# Side-chain replacements in a nanobody against a HigA antidote protein

The target is a HigA family addiction module antidote protein from Alphaproteobacteria.

Target sequence: MSMAKPSRPGEMIKNMLDELEITVTAAAKALKVARQTLNNLLNNEGASISPEMALRLEVVLGSTAGNWLRMQANYDEFSIRKNAGKIQKGLKKIDSEAA

Starting nanobody, numbered sequentially along the chain: QVQLQESGGGLVQAGGSLRLSCAASGTNIRIIYNGWYRQAPGKEREFVAAISYFGFTEYADSVKGRFTISRDNAKNTVYLQMNSLKPEDTAVYYCAVYAYNRREDAFNYYWGQGTQVTVSS

The predicted pose of the binder on its target:
């Protein structure tokens, strides 16, 4: 559910293409991107959706650019939480008692 | 061949409700998203609602809170529940399907013939 690891958007797209039997070549052509660019998004755990790609996806695969970007943001937040202790070490909240 | 069959239109009093249906058929298509559009006399066709492959919904501002789009994947049917209808909702409502055609290896829009919705005051 929403408390579990969110899906990586590239993985969601890959699963959609597989289920709908859409070839990577056809999807890349429709998106007007190189096939290798799309393959990288689908298969590279580090790949993310850019704002430009989100607009292309809105037209070709539906939904909205905003929804695509929110999926990416949710995934990114989940991923960075693994390092929260390390990244946040030594950082302090602004102390409201001084107000 | 792809066929879209709309139903559920008609005449209704202001404040009433209607439910539109659009059944899609075709052996070589894979539906990417479904939508409803409408066109009133003398006006351009305008977006009403859409539902994506992943189930995300979008609505025109003029219908938010009153209209609900839903989908029955087993029947390849999309529905538009229209509540609190107003005279300004009077239009021909068109079903649209954006789909991948496996035979053509291409993405296409498919449109229904439209169903008339008339809301009397």
């Amino acid at each position: 559910m929403s408390m579990a690891k969110p899906s990586r958007p590239g993985e969601m797209i890959k699963n959609m293409l597989d289920e709908l039997e859409i070839t990577v070549t056809a999807a890349a052509k429709a998106l007007k991107v190189a096939r290798q660019t799309l393959n990288n998004l689908l298969n590279n755990e580090g790949a993310s959706i850019s704002p430009e790609m989100a607009l292309r996806l809105e037209v070709v695969l539906g939904s909205t650019a905003g929804n695509w970007l929110r999926m990416q943001a949710n995934y990114d937040e989940f991923s960075i939480r693994k390092n929260a202790g390390k990244i946040q070490k030594g950082l302090k909240k602004i102390d409201s008692e001084a107000a | 061949q792809v066929q879209l069959q709309e139903s559920g239109g008609g005449l209704v009093q202001a404040g009433g409700s209607l439910r539109l249906s659009c059944a899609a058929s075709g052996t070589n298509i894979r539906i990417i998203y479904n939508g409803w559009y409408r066109q009133a006399p003398g006006k351009e066709r305008e977006f009403v609602a859409a539902i994506s492959y992943f189930g995300f919904t979008e609505y025109a501002d003029s219908v938010k809170g009153r209209f609900t789009i839903s989908r029955d994947n087993a029947k390849n049917t999309v529905y538009l529940q229209m509540n609190s209808l107003k005279p300004e909702d009077t239009a021909v409502y068109y079903c649209a399907v954006y789909a991948y055609n496996r035979r053509e290896d291409a993405f296409n829009y498919y449109w229904g013939q439209g169903t008339q919705v008339t809301v009397s005051s």

All structures and effects on binding described here are computed estimates, and none has been tested by experiment.

## Trial 1: phenylalanine at position 33

Phenylalanine in place of the binder's Tyr33, in CDR1, leaves predicted affinity essentially unchanged. Either ring rests against the target's Gly62, so the tyrosine hydroxyl appears to add little. The starting sequence remains the best design so far.

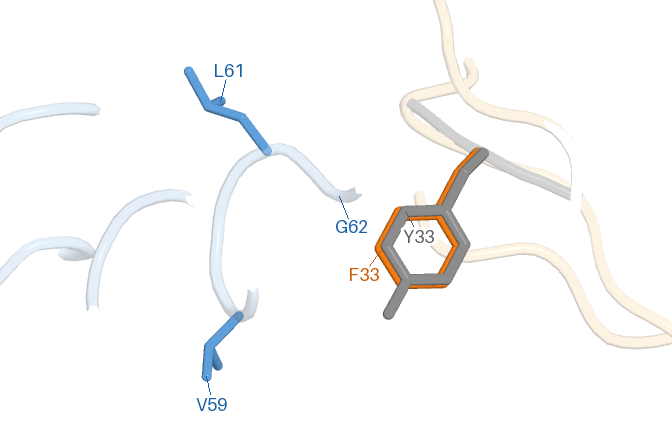
Phenylalanine (new, orange) in place of Tyr33 (old, gray), with the target's Val59, Leu61 and Gly62 (blue). Each close-up shows one of several predicted models, with close polar atoms joined by dashes; only those that persist from model to model count as bonds in the text.

## Trial 2: methionine at 31 and serine at 58

Methionine in place of Ile31 (CDR1) and serine in place of Glu58 (CDR2) make no appreciable difference to predicted binding. Both side chains at 31 only graze the target's Leu20, and serine gives up a faint contact with its Thr64. These peripheral replacements are not kept.

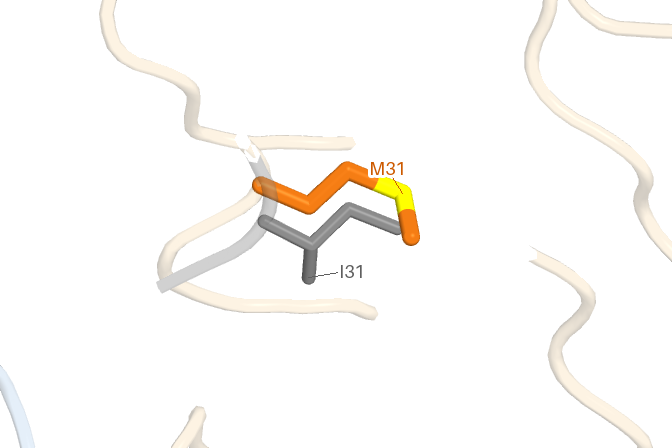
Methionine in place of Ile31, with no target residue near enough to draw.

## Trial 3: methionine at 31 and valine at 53

With methionine in place of Ile31 and valine in place of Tyr53 (CDR2), predicted affinity falls. Tyrosine lies against the target's Met16 and Leu20 and hydrogen-bonds to its Glu19, whereas the shorter valine merely brushes Leu20. Since Met31 was tolerated earlier, valine is the likelier cause. Both are discarded.

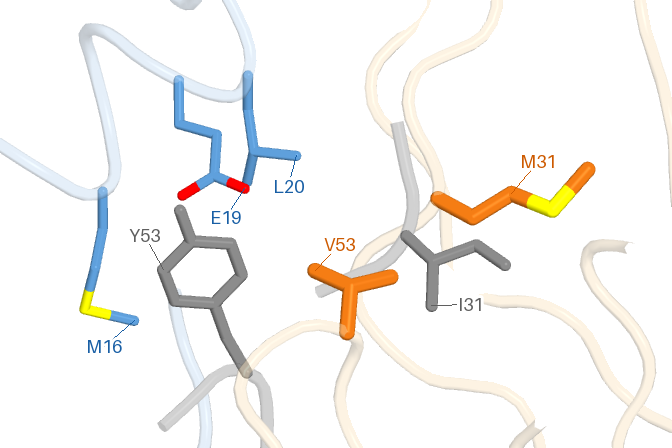
Valine in place of Tyr53 and methionine in place of Ile31, with the target's Met16, Glu19 and Leu20.

## Trial 4: isoleucine at 98 and glutamate at 106

Isoleucine in place of Tyr98 and glutamate in place of Ala106, both in CDR3, are together expected to enhance affinity. Isoleucine surrenders tyrosine's packing and backbone hydrogen bond at the target's Val60, retaining only light contact with Val59 and Val60. Glutamate just reaches the target's Lys29, where opposite charges may help, and the binder's Asp105 gains a hydrogen bond to the target's Thr23. The contributions cannot be separated, and both replacements enter the best design so far.

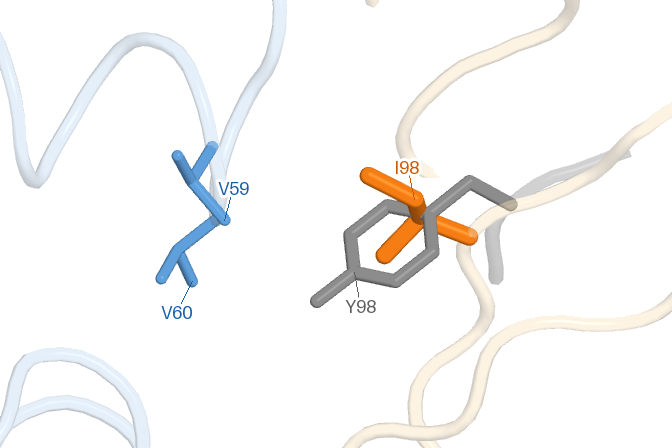
Isoleucine in place of Tyr98, beside the target's Val59 and Val60.

## Trial 5: histidine at 54 and asparagine at 56

A binder with histidine in place of Phe54 and asparagine in place of Phe56, both in CDR2, is predicted to bind much more weakly than the best design so far. Phe54 covers the target's Met12, Met16 and Trp68, and Phe56 its Met12, Ser63 and Met71. Histidine keeps only Met12, while asparagine hydrogen-bonds to Ser63. Polar groups seem poor partners for this largely hydrophobic helical surface, and the phenylalanines stay.

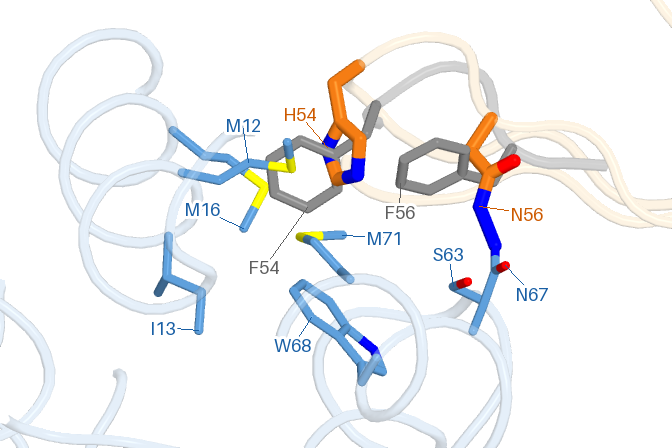
Histidine in place of Phe54 and asparagine in place of Phe56, with target residues including Met12, Met16, Ser63, Trp68 and Met71.

## Trial 6: glycine at 54 and histidine at 56

Glycine in place of Phe54 with histidine in place of Phe56 is computed to be strongly unfavorable. Glycine has no side chain to offer, and histidine makes only glancing contact with the target's Met12. Lost hydrophobic packing is again the probable cause, and the pair is dropped.

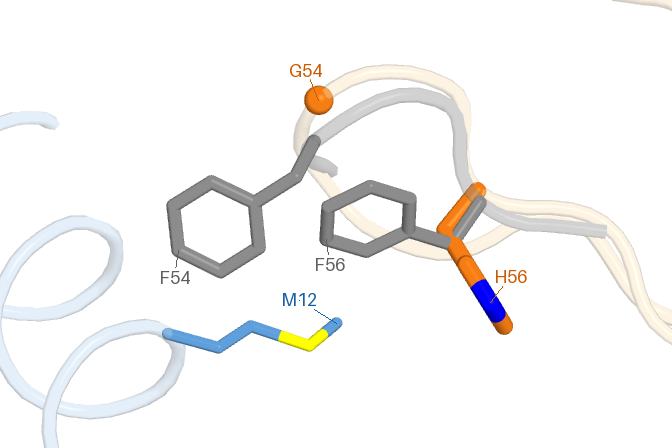
Glycine in place of Phe54 and histidine in place of Phe56 near the target's Met12, with the old binder overlaid on the new pose.

## Trial 7: lysine at position 58

Predicted affinity falls sharply with lysine in place of Glu58. The glutamate now lies against the target's Thr64, but lysine finds no stable partner, and the binder's Ile32 and Tyr33 lose the target's Leu61 and Gly62. Serine was tolerated here in an earlier background, so the added positive charge or length may matter more than the missing acid. Glu58 stays.

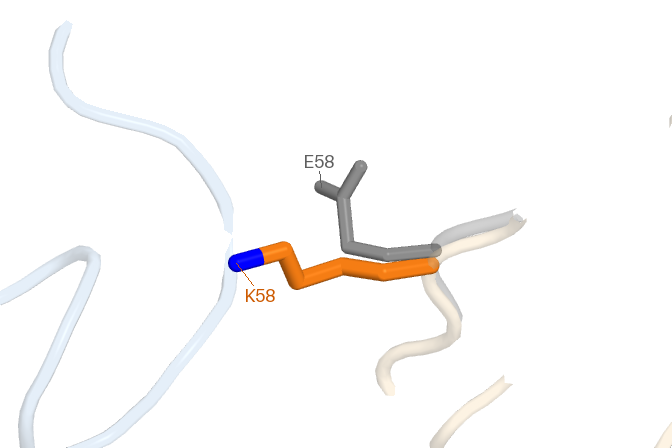
Lysine in place of Glu58, with the old binder overlaid on the new pose and no target residue near enough to draw.

## Trial 8: alanine at position 52

Alanine in place of Ser52, in CDR2, gives a poorer predicted binder. Both residues lightly touch the target's Leu61 and Ser63, so the contacts do not explain the loss, although the hydroxyl may help organize the binder's loop. Serine is retained.

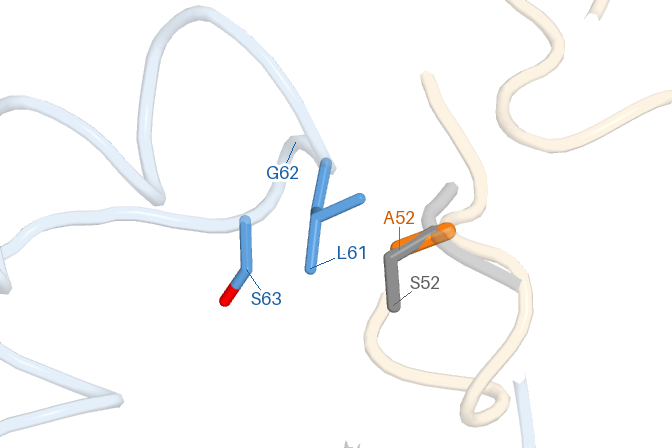
Alanine in place of Ser52, near the target's Leu61, Gly62 and Ser63.

## Trial 9: asparagine at position 33

Asparagine in place of Tyr33 is computed to be favorable. Where the ring pressed against the target's Gly62, the amide only skims Leu61 and Gly62. No added packing accounts for the gain, but a smaller polar side chain may sit more easily beside the backbone there. Asn33 joins Ile98 and Glu106 in the best design so far.

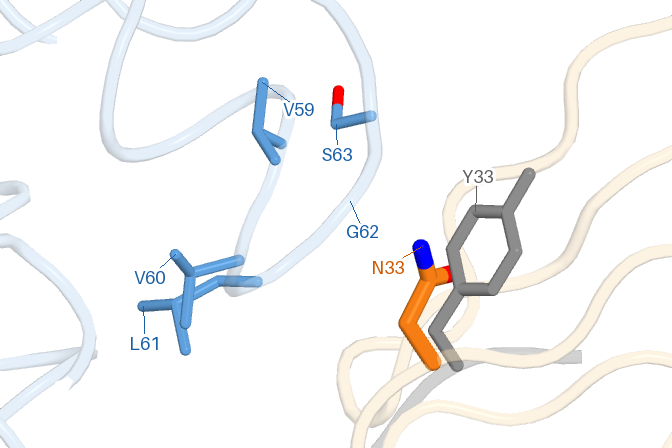
Asparagine in place of Tyr33, beside the target's Val59 to Ser63.

## Trial 10: threonine at position 52

With threonine in place of Ser52, predicted affinity holds steady. Threonine packs against the target's Gly62 and Ser63, replacing serine's light contacts with Leu61 and Ser63. Unlike alanine, it preserves a hydroxyl, which may be why it is tolerated. It is not adopted.

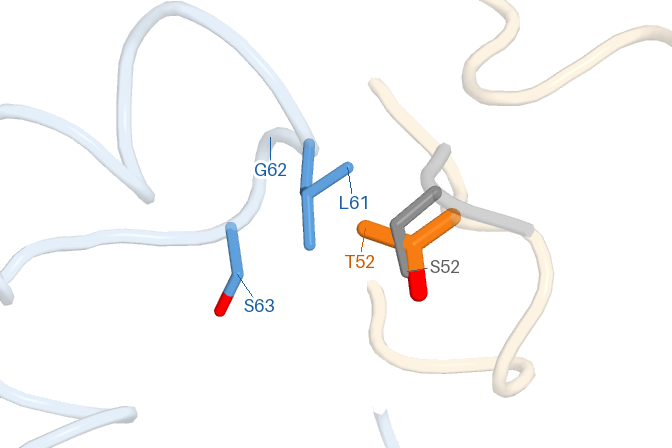
Threonine in place of Ser52, near the target's Leu61, Gly62 and Ser63.

## Trial 11: leucine at position 54

Leucine in place of Phe54 is expected to reduce affinity greatly. The binder adopts a different pose, in which residue 54 leaves the target's Met12, Met16 and Trp68 to lie against its Glu11, with a backbone hydrogen bond. Hydrophobicity alone thus seems insufficient, and the broad, flat phenyl ring may anchor the original pose. Phe54 stays.

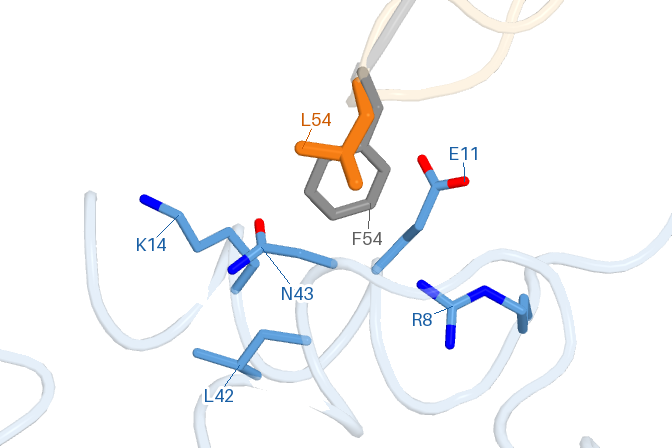
Leucine in place of Phe54 near target residues including Arg8, Glu11 and Lys14, with the old binder overlaid on the new pose.

## Trial 12: aspartate at position 32

Aspartate in place of Ile32, in CDR1, makes a far poorer predicted binder. Isoleucine nestles against the target's Leu61, whereas the variant cannot be placed on the target with confidence. Burying a carboxylate against nonpolar side chains would plausibly be costly, and the replacement is rejected.

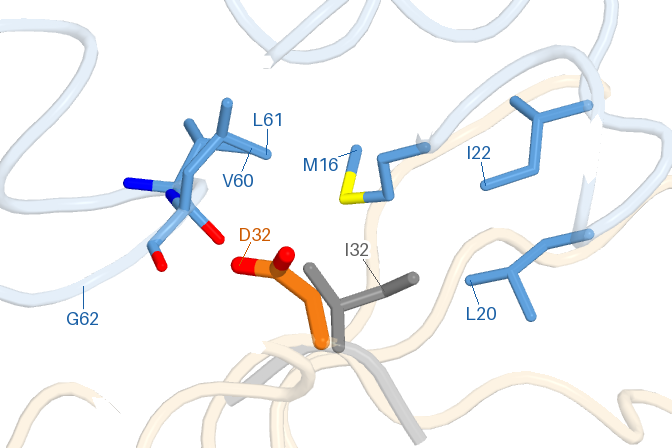
Aspartate in place of Ile32, overlaid on the earlier pose, with target residues including Met16, Leu20, Ile22 and Leu61.

## Trial 13: phenylalanine at 33 and glutamine at 53

When the binder carries phenylalanine in place of Asn33 and glutamine in place of Tyr53, predicted affinity falls steeply. No reliable pose emerges, so new contacts are unknown. The pair restores a ring where asparagine was favored and removes the ring that served the target's Met16, Glu19 and Leu20. Either could contribute, and neither is kept.

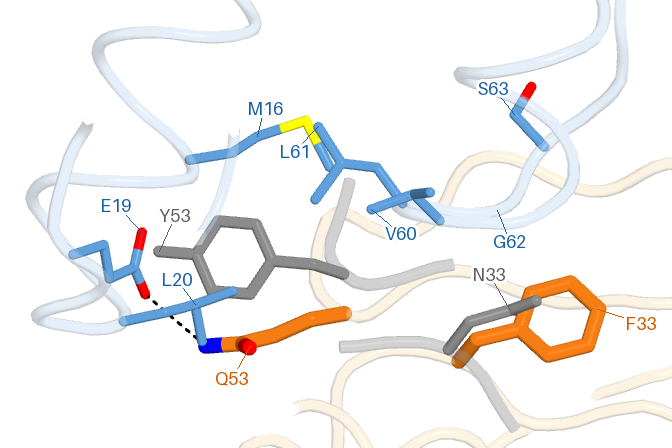
Phenylalanine in place of Asn33 and glutamine in place of Tyr53, with target residues including Met16, Glu19, Leu20 and Gly62.

## Trial 14: tyrosine at 52 and valine at 107

Tyrosine in place of Ser52 and valine in place of Phe107 (CDR3) are jointly expected to reduce affinity. Phenylalanine spans the target's Ile22, Ala26, Ala27, Ala30 and Val60, of which valine keeps only Ala30. Tyr52 settles against the target's Gly62 and Ser63, while the nearby binder residues Phe56 and Glu58 lose packing, possibly through crowding. The pair is set aside.

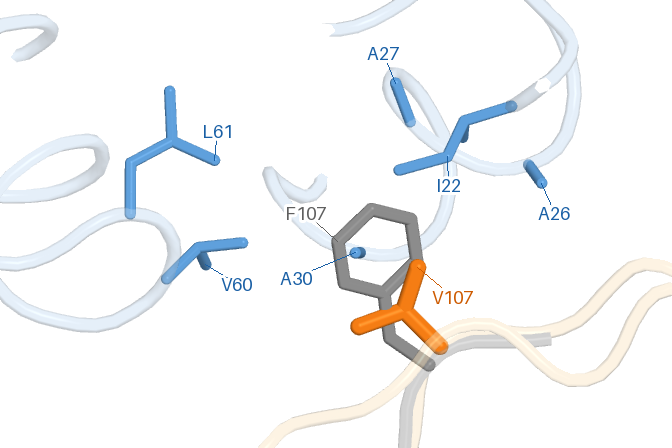
Valine in place of Phe107, with target residues including Ile22, Ala26, Ala30 and Val60.

## Trial 15: isoleucine at position 107

Predicted affinity rises with isoleucine in place of Phe107. Like valine, it retains only the target's Ala30, but the binder's Ile32 and Tyr100 gain packing against the target's Ile22 and Glu21, respectively. A smaller side chain may let these neighbors approach. Similar gains accompanied valine, which suggests, without proving, that Tyr52 hampered that variant. Ile107 is carried into the best design so far.

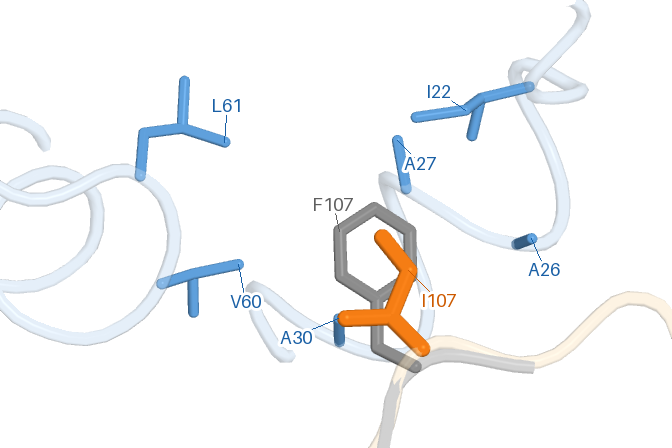
Isoleucine in place of Phe107, with target residues including Ile22, Ala26, Ala30 and Val60.

## Trial 16: tyrosine at position 32

With tyrosine in place of Ile32, the design is predicted to bind far more weakly. The ring adds the target's Met16 to isoleucine's partners, Ile22 and Leu61, but the binder's Phe56 and Tyr100 lose contacts. Taken with the aspartate trial, this suggests a nonpolar site with limited room. Ile32 stays.

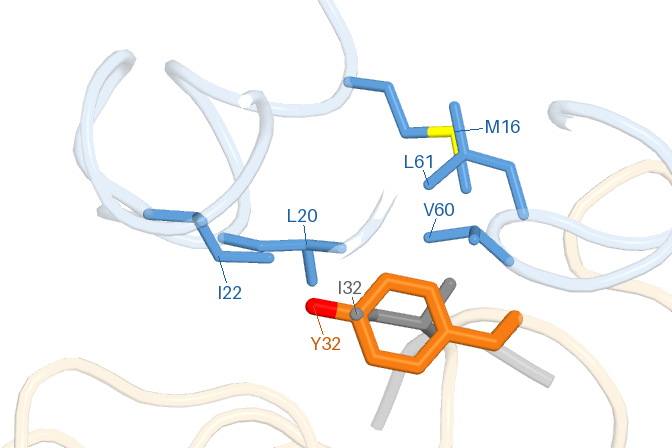
Tyrosine in place of Ile32, with target residues including Met16, Ile22 and Leu61.

## Trial 17: valine at 31 and leucine at 109

Valine in place of Ile31 and leucine in place of Tyr109 (CDR3) are computed to be roughly neutral. Residue 31 still only grazes the target's Leu20. Leucine cannot reproduce tyrosine's hydrogen bond to the backbone of the target's Val59, which therefore seems dispensable. Neither replacement is adopted.

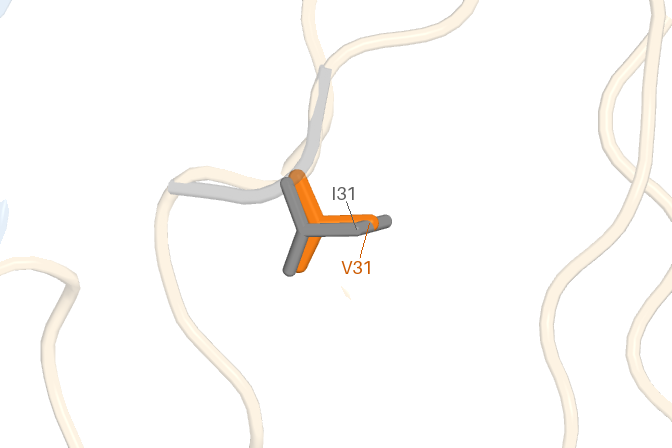
Valine in place of Ile31, with no target residue near enough to draw.

## Trial 18: valine at 31 and arginine at 53

Valine in place of Ile31 combined with arginine in place of Tyr53 is computed to be unfavorable. Arginine keeps the target's Leu20 but loses Met16 and Glu19, despite the latter's complementary charge, and the binder's Phe54 and Phe56 shed packing. With Val31 already tolerated, loss of the ring is the likelier explanation. Both are discarded.

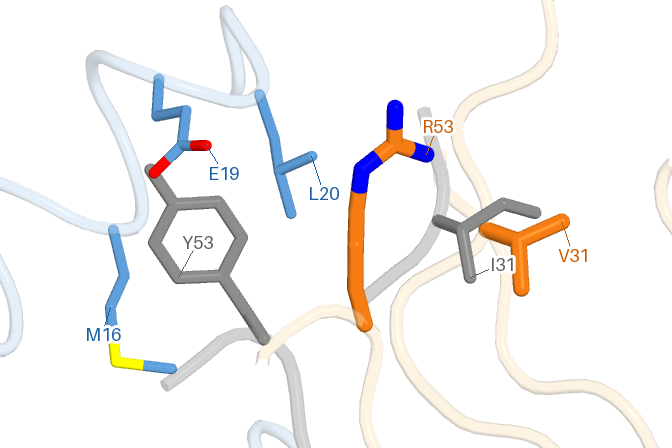
Arginine in place of Tyr53 and valine in place of Ile31, with the target's Met16, Glu19 and Leu20.

## Trial 19: tyrosine at position 105

Tyrosine in place of Asp105, in CDR3, leaves predicted affinity about level. Aspartate's hydrogen bond and packing at the target's Thr23 give way to slight contact with Thr23 and Ala26. That bond appears nonessential, but the replacement brings no gain and is not kept.

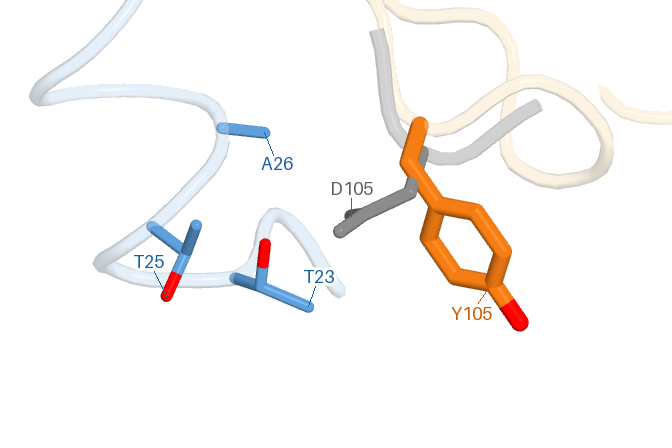
Tyrosine in place of Asp105, near the target's Thr23, Thr25 and Ala26.

## The resulting design

The best design overall, from trial 15, carries Asn33, Ile98, Glu106 and Ile107. Its interface is modeled with confidence, and it is predicted to bind much more tightly than the starting nanobody.

Final sequence: QVQLQESGGGLVQAGGSLRLSCAASGTNIRIINNGWYRQAPGKEREFVAAISYFGFTEYADSVKGRFTISRDNAKNTVYLQMNSLKPEDTAVYYCAVIAYNRREDEINYYWGQGTQVTVSS

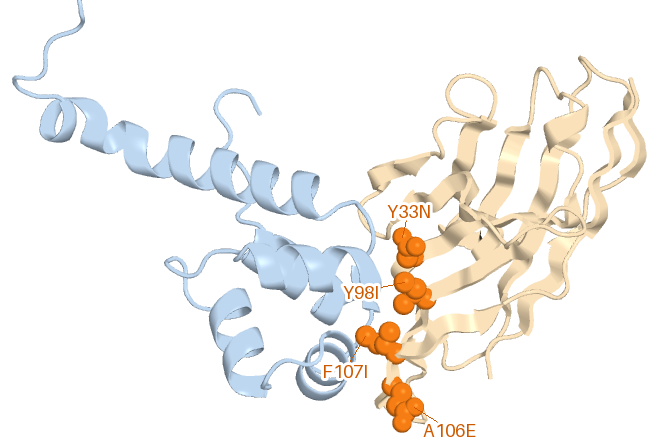
The final complex, with the target pale blue, the binder pale orange and the side chains that differ from the start as orange spheres.

## What this target wants from a binder

The predictions favor an aromatic CDR2 against the target's hydrophobic helices: Tyr53 on Met16, Glu19 and Leu20, Phe54 on Met12, Met16 and Trp68, and Phe56 on Met12, Ser63 and Met71. The evidence is most direct for Phe54, since the other two were never replaced alone. In CDR1, the binder's position 32 favors a compact aliphatic residue against the target's Ile22 and Leu61.

Around this core, more contact is not always better. Asparagine is preferred to tyrosine at binder position 33, isoleucine to phenylalanine at 107, and a small hydroxyl-bearing residue suits 52. Ile98 and Glu106 are favored as a pair, and in the final model they meet the target's Val60 and form a salt bridge with its Lys29, respectively. The binder's Arg30 and Arg102 pair with the target's Glu21, although no trial probes their value. Binder positions 31, 105 and 109 appear permissive.

The predictions argue against stripping the aromatic rings from CDR2, placing a negative charge or a bulky ring at 32, removing the hydroxyl at 52, and introducing lysine at 58.